# Mutating a minibinder against a Blastopirellula protein

The target is a carboxypeptidase regulatory-like domain-containing protein from Blastopirellula.

Target sequence: MPKTNFTNRKPLCSAARSSLWVCGLLAFAGCGGSTYDVAPVKGQVTLDGEPIPQTSVMFLPDSGRPAVAITDEQGNYELAYTRDSRGAPPGIYRVEISTAALLSFPKPSDEKFPARYNTETELVYEVKDEINLIDFHLQKK

Starting binder sequence: NILDEIEELIVELIDEYRGPPSLQRRAYRKFMVFFLSNDFDKLKEDVKEFEKKSKGVDSEKVKRLLELIEEQ

In silico complex, binder last:
């Protein structure tokens, strides 16, 4: 079998940068650091019709890194994958929604959501390679 | 900058973990919540819990991570 050399398979972000910079420098604008192929995911969390602020929204994949958000004062969220990447990779996710997960020393009364939405979650959603608007209109009972 | 070092160590520790996938997923959840809340006291507790539950984790990386957290 012939030997194969993959030296030309390296990302050539410097090549794009070189066309903009005569020096052939490593500095670039089009190549982010920790680049992840994520799709935006946002929506609202309500419980019995009431928007719930300060709620953890966790998208759990079968394998790999989850994506997380915290709801704002209107119950709105936008997933983050890293400190600098917003969204989640396309795929199927189990979703956990919990107020207690944000607290260092939670009491049982700190959890507003039934276990079927967090520790025993029944929520399953697909993240598509597009902007995903996913609302969680949940019920206490 | 120091937050970048903390994130890199956390991700490396979790990605290097070769134990049950369920423990790895719980660790991701807790550390991603930290990145949204910046609660260093909780992060310290979560790192110690991960080390205790994860046999064979890189003790030197854990020690370095805890040192960086203590500087905050």
């Amino acid at each position: 079998m012939p030997k194969t050399n993959f030296t030309n398979r390296k990302p050539l972000c410097s090549a794009a940068r070189s066309s903009l910079w005569v020096c052939g420098l490593l500095a670039f604008a089009g190549c982010g650091g920790s680049t992840y192929d994520v799709a935006p995911v946002k929506g609202q969390v309500t419980l019995d019709g009431e928007p719930i602020p300060q709620t953890s929204v966790m998208f759990l994949p079968d394998s790999g890194r989850p994506a997380v958000a915290i709801t704002d004062e209107q119950g709105n969220y936008e997933l983050a994958y890293t400190r600098d990447s917003r969204g989640a990779p396309p795929g199927i996710y189990r979703v956990e929604i919990s107020t207690a997960a944000l607290l260092s020393f939670p009491k049982p009364s700190d959890e507003k959501f039934p276990a079927r939405y967090n520790t025993e979650t029944e929520l399953v959603y697909e993240v598509k390679d597009e902007i995903n608007l996913i609302d969680f209109h949940l019920q206490k009972k | 900058n120091i937050l970048d070092e903390i994130e890199e160590l956390i991700v490396e520790l979790i990605d290097e973990y070769r134990g049950p996938p369920s423990l790895q997923r719980r660790a991701y959840r807790k550390f991603m919540v930290f990145f949204l809340s910046n609660d260093f006291d909780k992060l310290k507790e979560d790192v110690k819990e991960f080390e205790k539950k994860s046999k064979g984790v890189d003790s030197e990386k854990v020690k370095r991570l805890l040192e960086l957290i203590e500087e905050q």

All structures and binding effects described here are computed predictions, not experimental measurements.

## Phe35 to Asp

The Phe35 to Asp variant is predicted to bind about as well as the starting binder, our first incumbent. Phe35, on the binder's second helix, rests against the target's Arg83. Aspartate could in principle pair with that arginine, but finds no steady partner. The pose shifts, and the binder's Leu36 leaves the target's Ile70. The incumbent stays.

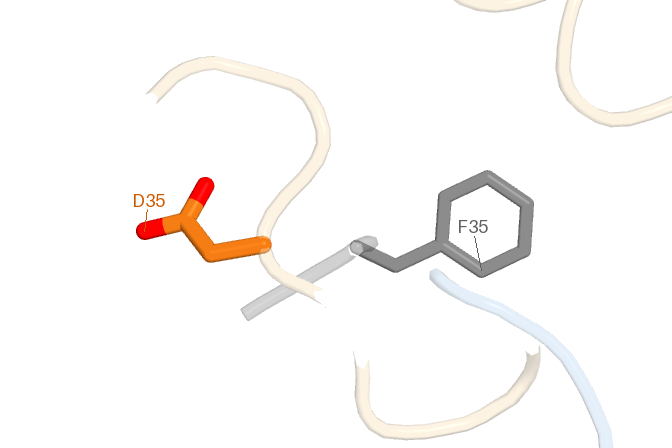
Phe35 to Asp, with the old binder laid onto the new pose, the old side chain gray, the new one orange, and no target residue (blue in the close-ups) near enough to draw. Only one of the repeated predictions is pictured each time, with dashes for its possible hydrogen bonds; only those that persist from model to model count as bonds in the text.

## Arg29 to Met and Leu36 to Ile

There is reason to expect that Arg29 to Met with Leu36 to Ile leaves binding about the same. Both sit on the second helix. Methionine keeps the arginine's contact with the target's Met58 but cannot form its salt bridge to Glu96. As the pose shifts, residue 36 trades the target's Ile70 for Ala80. Neither mutation is kept.

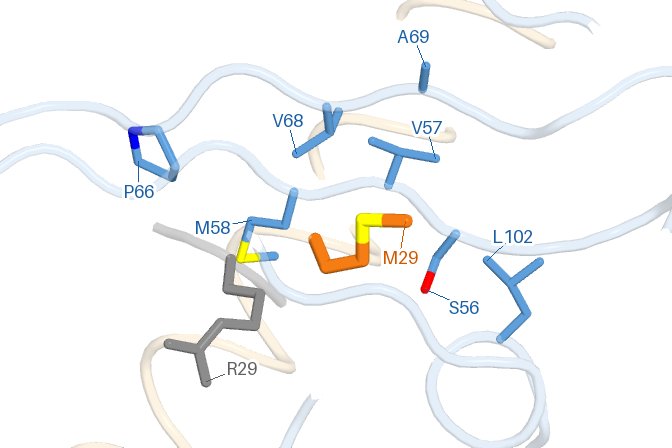
Arg29 to Met, with the target's Ser56, Met58, Pro66 and Val68.

## Leu3 to Ile and Phe35 to Ile

With Leu3 to Ile and Phe35 to Ile, affinity is estimated to be close to the incumbent's. Both isoleucines lie against the target's Arg83, as their predecessors do. In a shifted pose, that arginine gains a hydrogen bond from the binder's Asn38 but loses its salt bridge to Asp4. Gains and losses may cancel, and the incumbent stands.

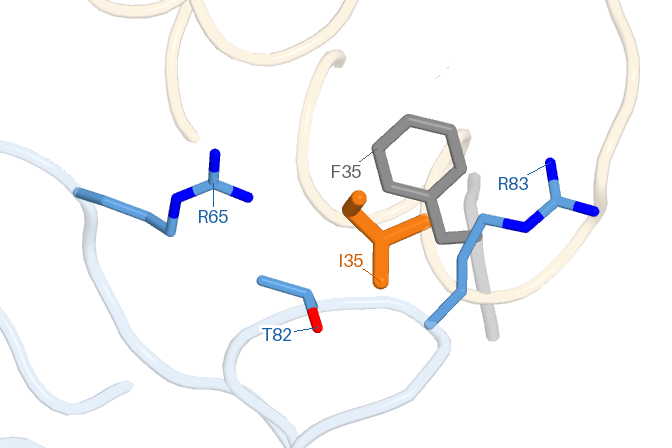
Phe35 to Ile, with the target's Arg65, Thr82 and Arg83.

## Arg25 to Ile and Glu45 to Lys

For Arg25 to Ile with Glu45 to Lys, the predicted binding is essentially unchanged. On the second helix, isoleucine removes a positive charge near the target's Arg94 and settles against Leu60. On the third, lysine only grazes the target's Phe105. Any benefit may be offset as the binder's Val11 and Phe35 lose their contacts. The pair is dropped.

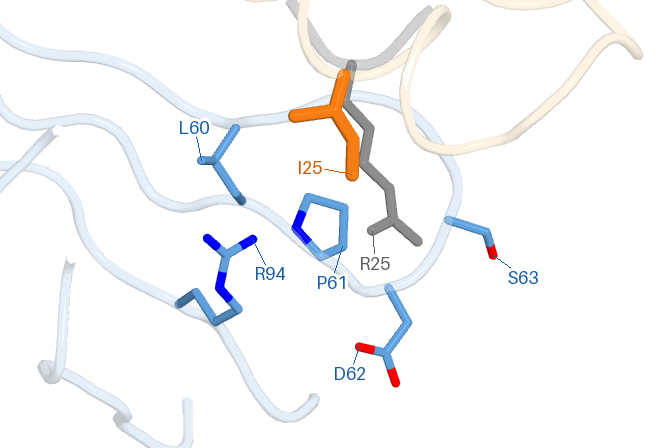
Arg25 to Ile, with the target's Leu60, Pro61, Asp62 and Arg94.

## Asp4 to Glu

Asp4 to Glu comes out with its predicted affinity maintained. Asp4, on the first helix, forms a salt bridge with the target's Arg83. The longer glutamate keeps the charge but only brushes the arginine in a shifted pose, suggesting that this bridge matters little here. Asp4 remains.

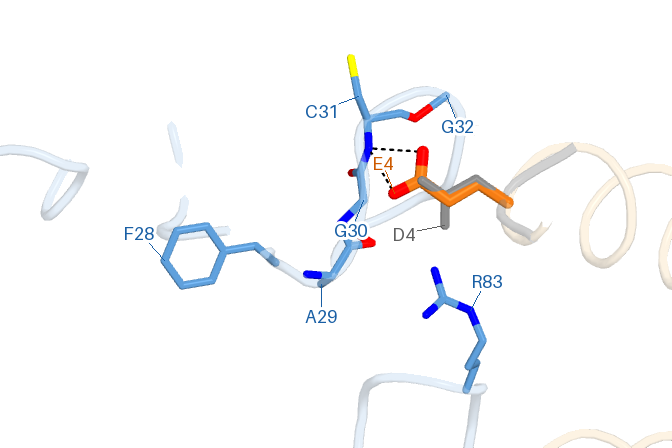
Asp4 to Glu, with the old binder laid onto the new pose, showing the target's Arg83 and its stretch from Phe28 to Gly32.

## Val11 to Phe

The expected effect of Val11 to Phe on affinity is beneficial. From the first helix, valine touches only the target's Arg65, while phenylalanine also reaches Thr82. A flat aromatic ring can lie along an arginine side chain, and the extra buried surface plausibly explains the gain. This candidate becomes the incumbent.

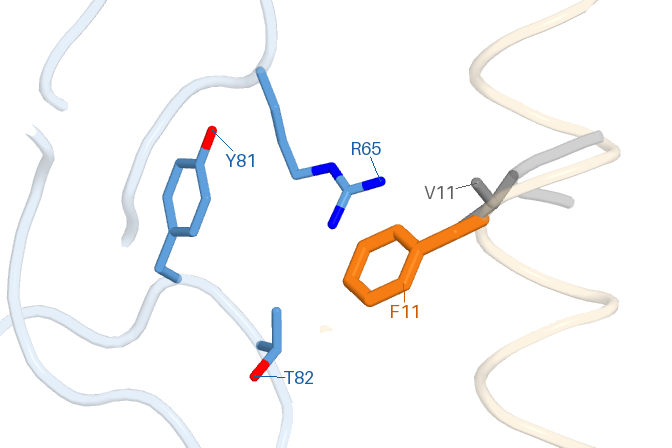
Val11 to Phe, with the target's Arg65, Tyr81 and Thr82.

## Met32 to Leu

The Met32 to Leu variant is expected to bind on par with the incumbent. Met32, on the second helix, spans the target's Val68 and Ala80. The shorter, branched leucine holds only Val68, so the reach to Ala80 seems dispensable. Met32 is retained.

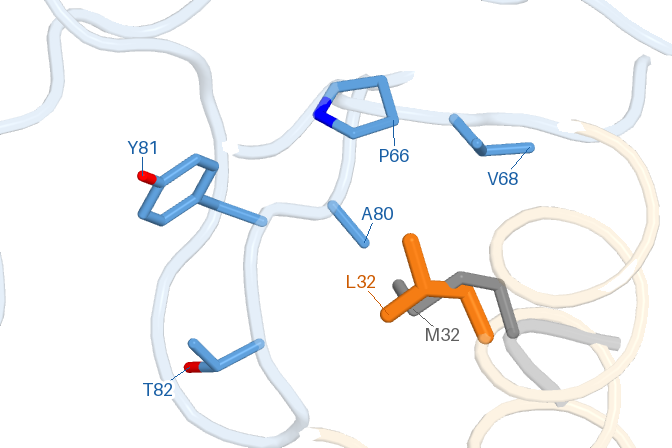
Met32 to Leu, with the target's Pro66, Val68 and Ala80.

## Arg26 to Thr

There is reason to expect that Arg26 to Thr makes binding neither stronger nor weaker. In this pose, the second-helix arginine only skims the target's Ser104, and threonine has no steady partner. With little lost and nothing gained, the incumbent stays.

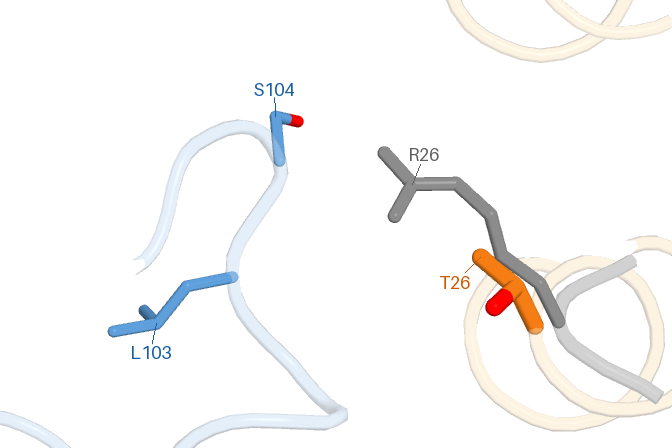
Arg26 to Thr, with the target's Leu103 and Ser104.

## Glu7 to Leu and Arg29 to Pro

With Glu7 to Leu and Arg29 to Pro, affinity is estimated to be lower than the incumbent's. On the first helix, leucine gives up a salt bridge and a backbone hydrogen bond to the target's Arg83, leaning instead on Arg65 and Thr82. Residue 29 keeps the target's Met58 but loses Ser56, Glu96 and Ala101, and the pose shifts.

Proline lacks the backbone NH that a helix relies on, so it may distort the second helix. The blame cannot be divided between the mutations, and both are discarded.

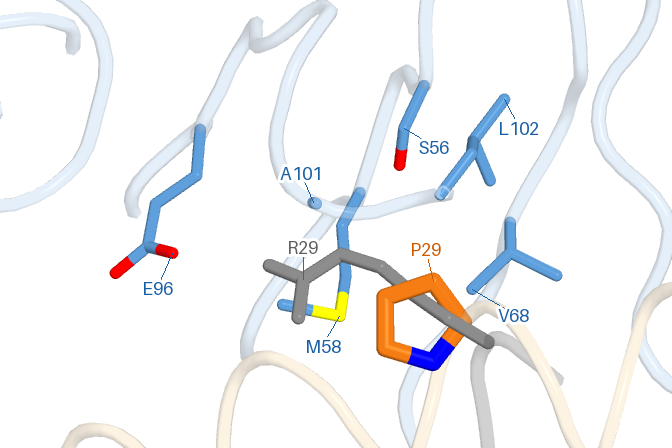
Arg29 to Pro, with the target's Ser56, Met58, Glu96 and Ala101.

## Arg29 to Ala

For Arg29 to Ala, the prediction is improved binding. Alanine also keeps only the target's Met58, giving up the hydrogen bond to Ser56 and the salt bridge to Glu96. The binder resettles, bringing its Val33 onto the target's Val68, Leu3 onto Arg83 and Glu7 onto Thr82, while a few other contacts lapse.

A small, helix-friendly residue may let the helix seat better, which neither bulky methionine nor proline would offer, though both of those came with a second mutation. Ala29 joins Phe11 in the incumbent.

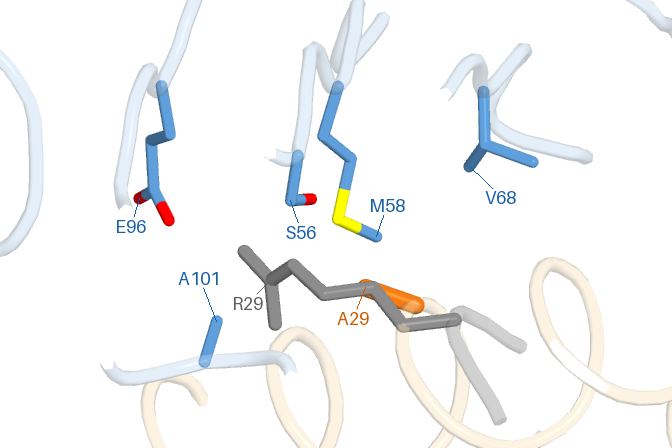
Arg29 to Ala, with the target's Ser56, Met58, Val68 and Glu96.

## Arg25 to Met and Leu36 to Trp

Arg25 to Met with Leu36 to Trp comes out with predicted affinity sharply worsened. Methionine lies against the target's Met58 and Leu60, where arginine only grazed Leu60. Tryptophan extends residue 36 from the target's Arg83 to Ala80 and Thr82. Yet the binder's Val33 loses the target's Val68. Added bulk might prop the helix away from that strand, though neither mutation is isolated. The incumbent holds.

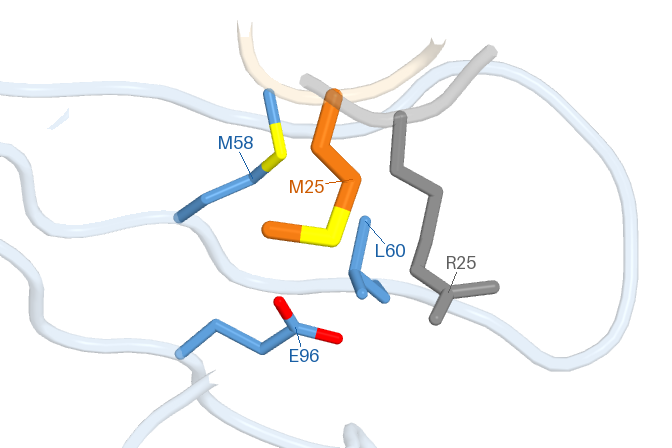
Arg25 to Met, with the target's Met58, Leu60 and Glu96.

## Val33 to Ile and Ser37 to Phe

The expected effect of Val33 to Ile with Ser37 to Phe is strongly beneficial. Isoleucine keeps valine's contacts with the target's Val68, Ile70 and Leu102 and adds Ser56 and Met58. One helical turn along, phenylalanine replaces an unengaged serine and covers the target's Val68, Ala69, Ile70 and Ala80. The binder's Arg26 also engages the target's Glu96 and Thr119, while Glu7 loses some contacts.

Covering this largely hydrophobic strand surface is the likely source of the gain, but the credit belongs to the pair. Both enter the incumbent.

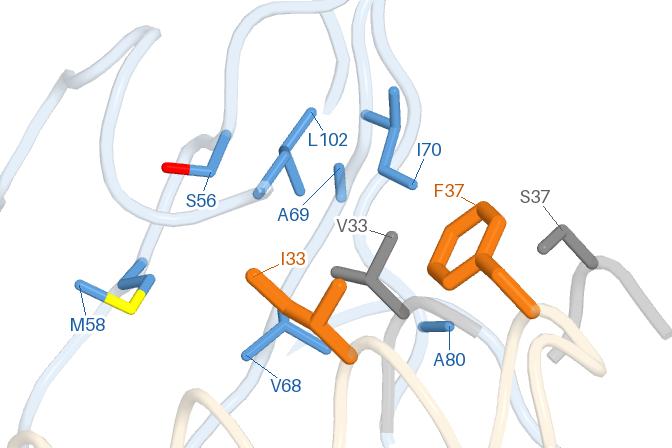
Val33 to Ile and Ser37 to Phe, with the target's Met58, Val68, Ile70, Ala80 and Leu102.

## Phe35 to Asp on the new background

The Phe35 to Asp variant is predicted to bind more weakly than the present incumbent. Aspartate now forms a salt bridge with the target's Arg83, and its backbone adds a hydrogen bond. But the ring's packing is gone, the binder's Asp4 loses its own bridge to Arg83, and Phe37 leaves the target's Ala80. The new bridge may merely replace the old one. A mutation that looks neutral in one background can cost in another, and Phe35 stays.

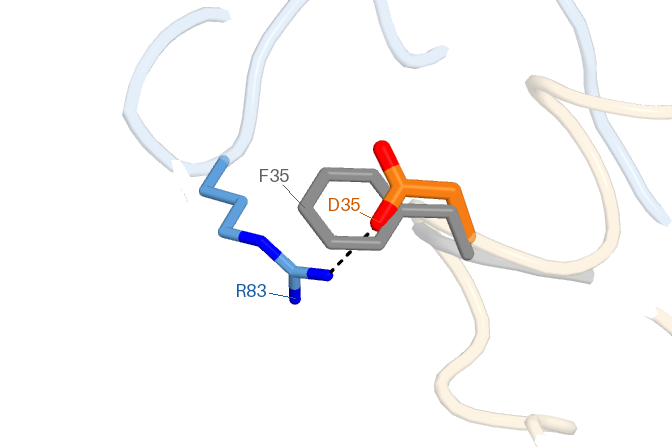
Phe35 to Asp, with the target's Arg83.

## Phe11 to Tyr

There is reason to expect that Phe11 to Tyr makes binding much weaker. Phe11 no longer has a steady target contact, and tyrosine, with its added hydroxyl, only brushes the target's Arg65. The binder's Tyr28 loses the target's Gly64, while new contacts appear at Leu103 and Phe105. These changes do not explain so large a drop. Phe11 is kept.

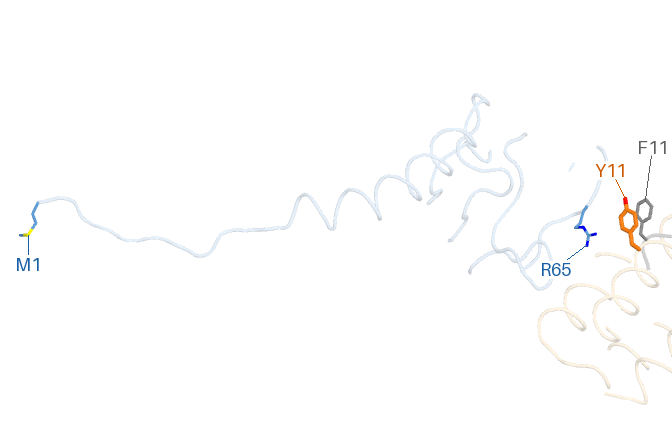
Phe11 to Tyr, with the target's Met1 and Arg65.

## Arg25 to Lys and Asp46 to Pro

With Arg25 to Lys and Asp46 to Pro, affinity is estimated to be far below the incumbent's. Arg25 sits near the target's like-charged Arg94, whereas lysine hydrogen-bonds to the backbone of Pro61 and Asp62. Residue 46 has no steady target contact either way, but proline could disrupt the third helix. The binder's Tyr28, Met32 and Leu36 all lose contacts. Either mutation could be responsible, and neither is kept.

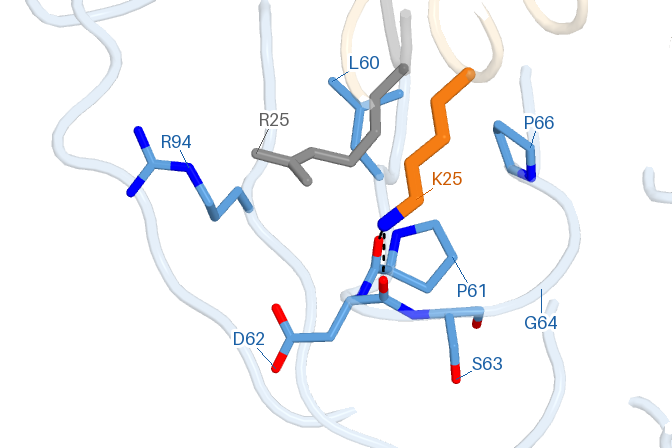
Arg25 to Lys, with the target's Pro61, Asp62 and Arg94.

## Arg25 to His

For Arg25 to His, the prediction is greatly weakened binding. Mostly uncharged histidine should ease repulsion from the target's Arg94, but it only skims that residue and the nearby loop around Asp62. The binder's Tyr28 loses the target's Gly64, and Leu36 loses Tyr81. Removing a like charge is apparently no guarantee of a gain, though the size of the loss is unexplained. Arg25 stays.

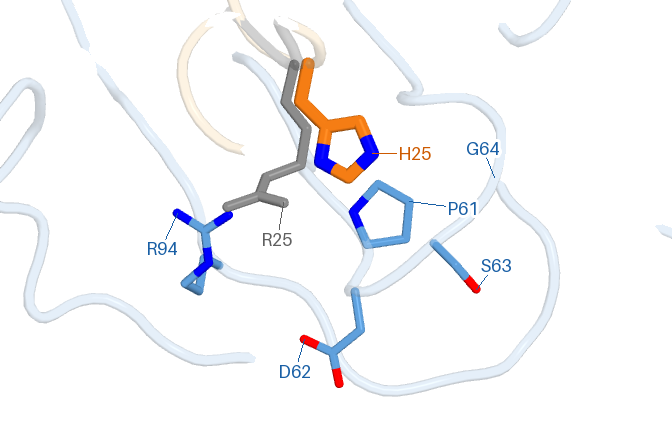
Arg25 to His, with the old binder laid onto the new pose, showing the target's Pro61, Asp62, Gly64 and Arg94.

## Tyr28 to Phe and Phe34 to Tyr

Tyr28 to Phe with Phe34 to Tyr comes out with predicted affinity much worsened. Without its hydroxyl, residue 28 keeps the target's Arg65 and Pro66 but loses Gly64. With one added, residue 34 still meets the target's Leu102. The binder's Met32, Leu36 and Phe37 each lose a contact, hinting that the second helix sits less snugly, though either mutation could be the cause. The incumbent stands.

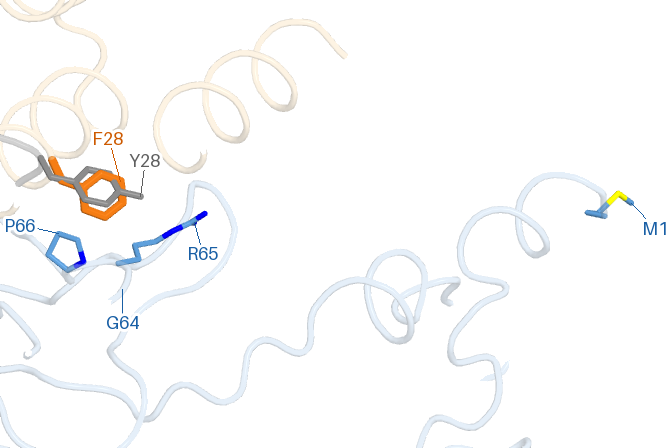
Tyr28 to Phe, with the target's Gly64, Arg65 and Pro66.

## Asp46 to Gln

The expected effect of Asp46 to Gln on affinity is strongly detrimental. Neither residue steadily touches the target from the third helix, yet the binder's Arg26 loses its hydrogen bond to the target's Thr119, and Met32 leaves Pro66. Aspartate may support the binder's own fold or charge balance, but the contacts do not settle this. Asp46 is retained.

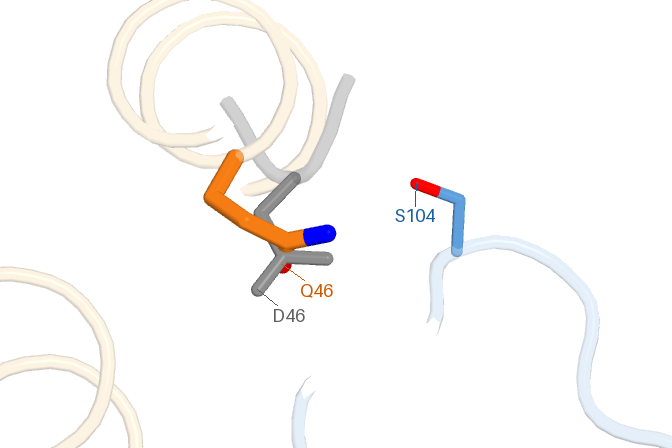
Asp46 to Gln, with the target's Ser104.

## The final design

The best design carries Val11 to Phe, Arg29 to Ala, Val33 to Ile and Ser37 to Phe. It is predicted to bind far better than the starting binder, with a confidently modelled interface.

Final binder sequence: NILDEIEELIFELIDEYRGPPSLQRRAYAKFMIFFLFNDFDKLKEDVKEFEKKSKGVDSEKVKRLLELIEEQ

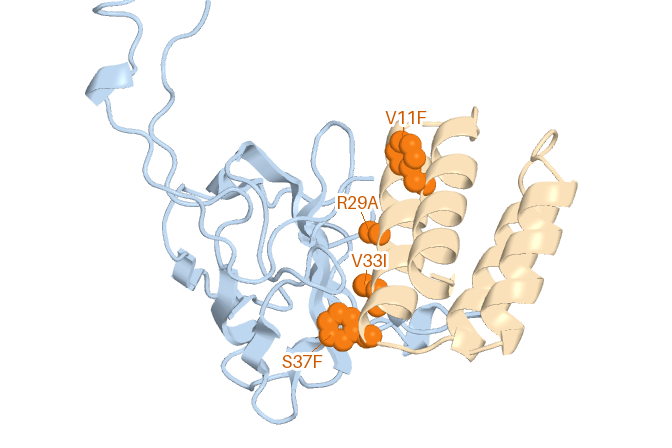
The final complex, with the target pale blue, the binder pale orange and the side chains that differ from the start as orange spheres.

## What this target wants from a binder

The predictions favor a hydrophobic helix face laid across the target's Met58, Val68, Ile70 and Ala80. On the binder, that means small alanine at 29, with branched isoleucine at 33 and aromatic phenylalanine at 37, the last two supported as a pair. Around them, Tyr28 and Met32 cover the target's Pro66, Phe34 meets Leu102, and Phe35 and Leu36 lie against Arg83.

At the rim, the modelled interface uses complementary charges: the binder's Asp4 with the target's Arg83, Glu7 with Arg65, and Arg26 with Glu96. From the third helix, Lys42 and Glu45 hydrogen-bond to the target's Leu102 backbone and Ser104, respectively.

The predictions also favor keeping Phe11, Arg25 and Asp46, although their final contacts do not show why. They argue against aspartate at 35 once the hydrophobic face is in place. Helical prolines, tryptophan at 36 and the hydroxyl swaps at 28 and 34 are suspect too, though each appears only alongside another mutation.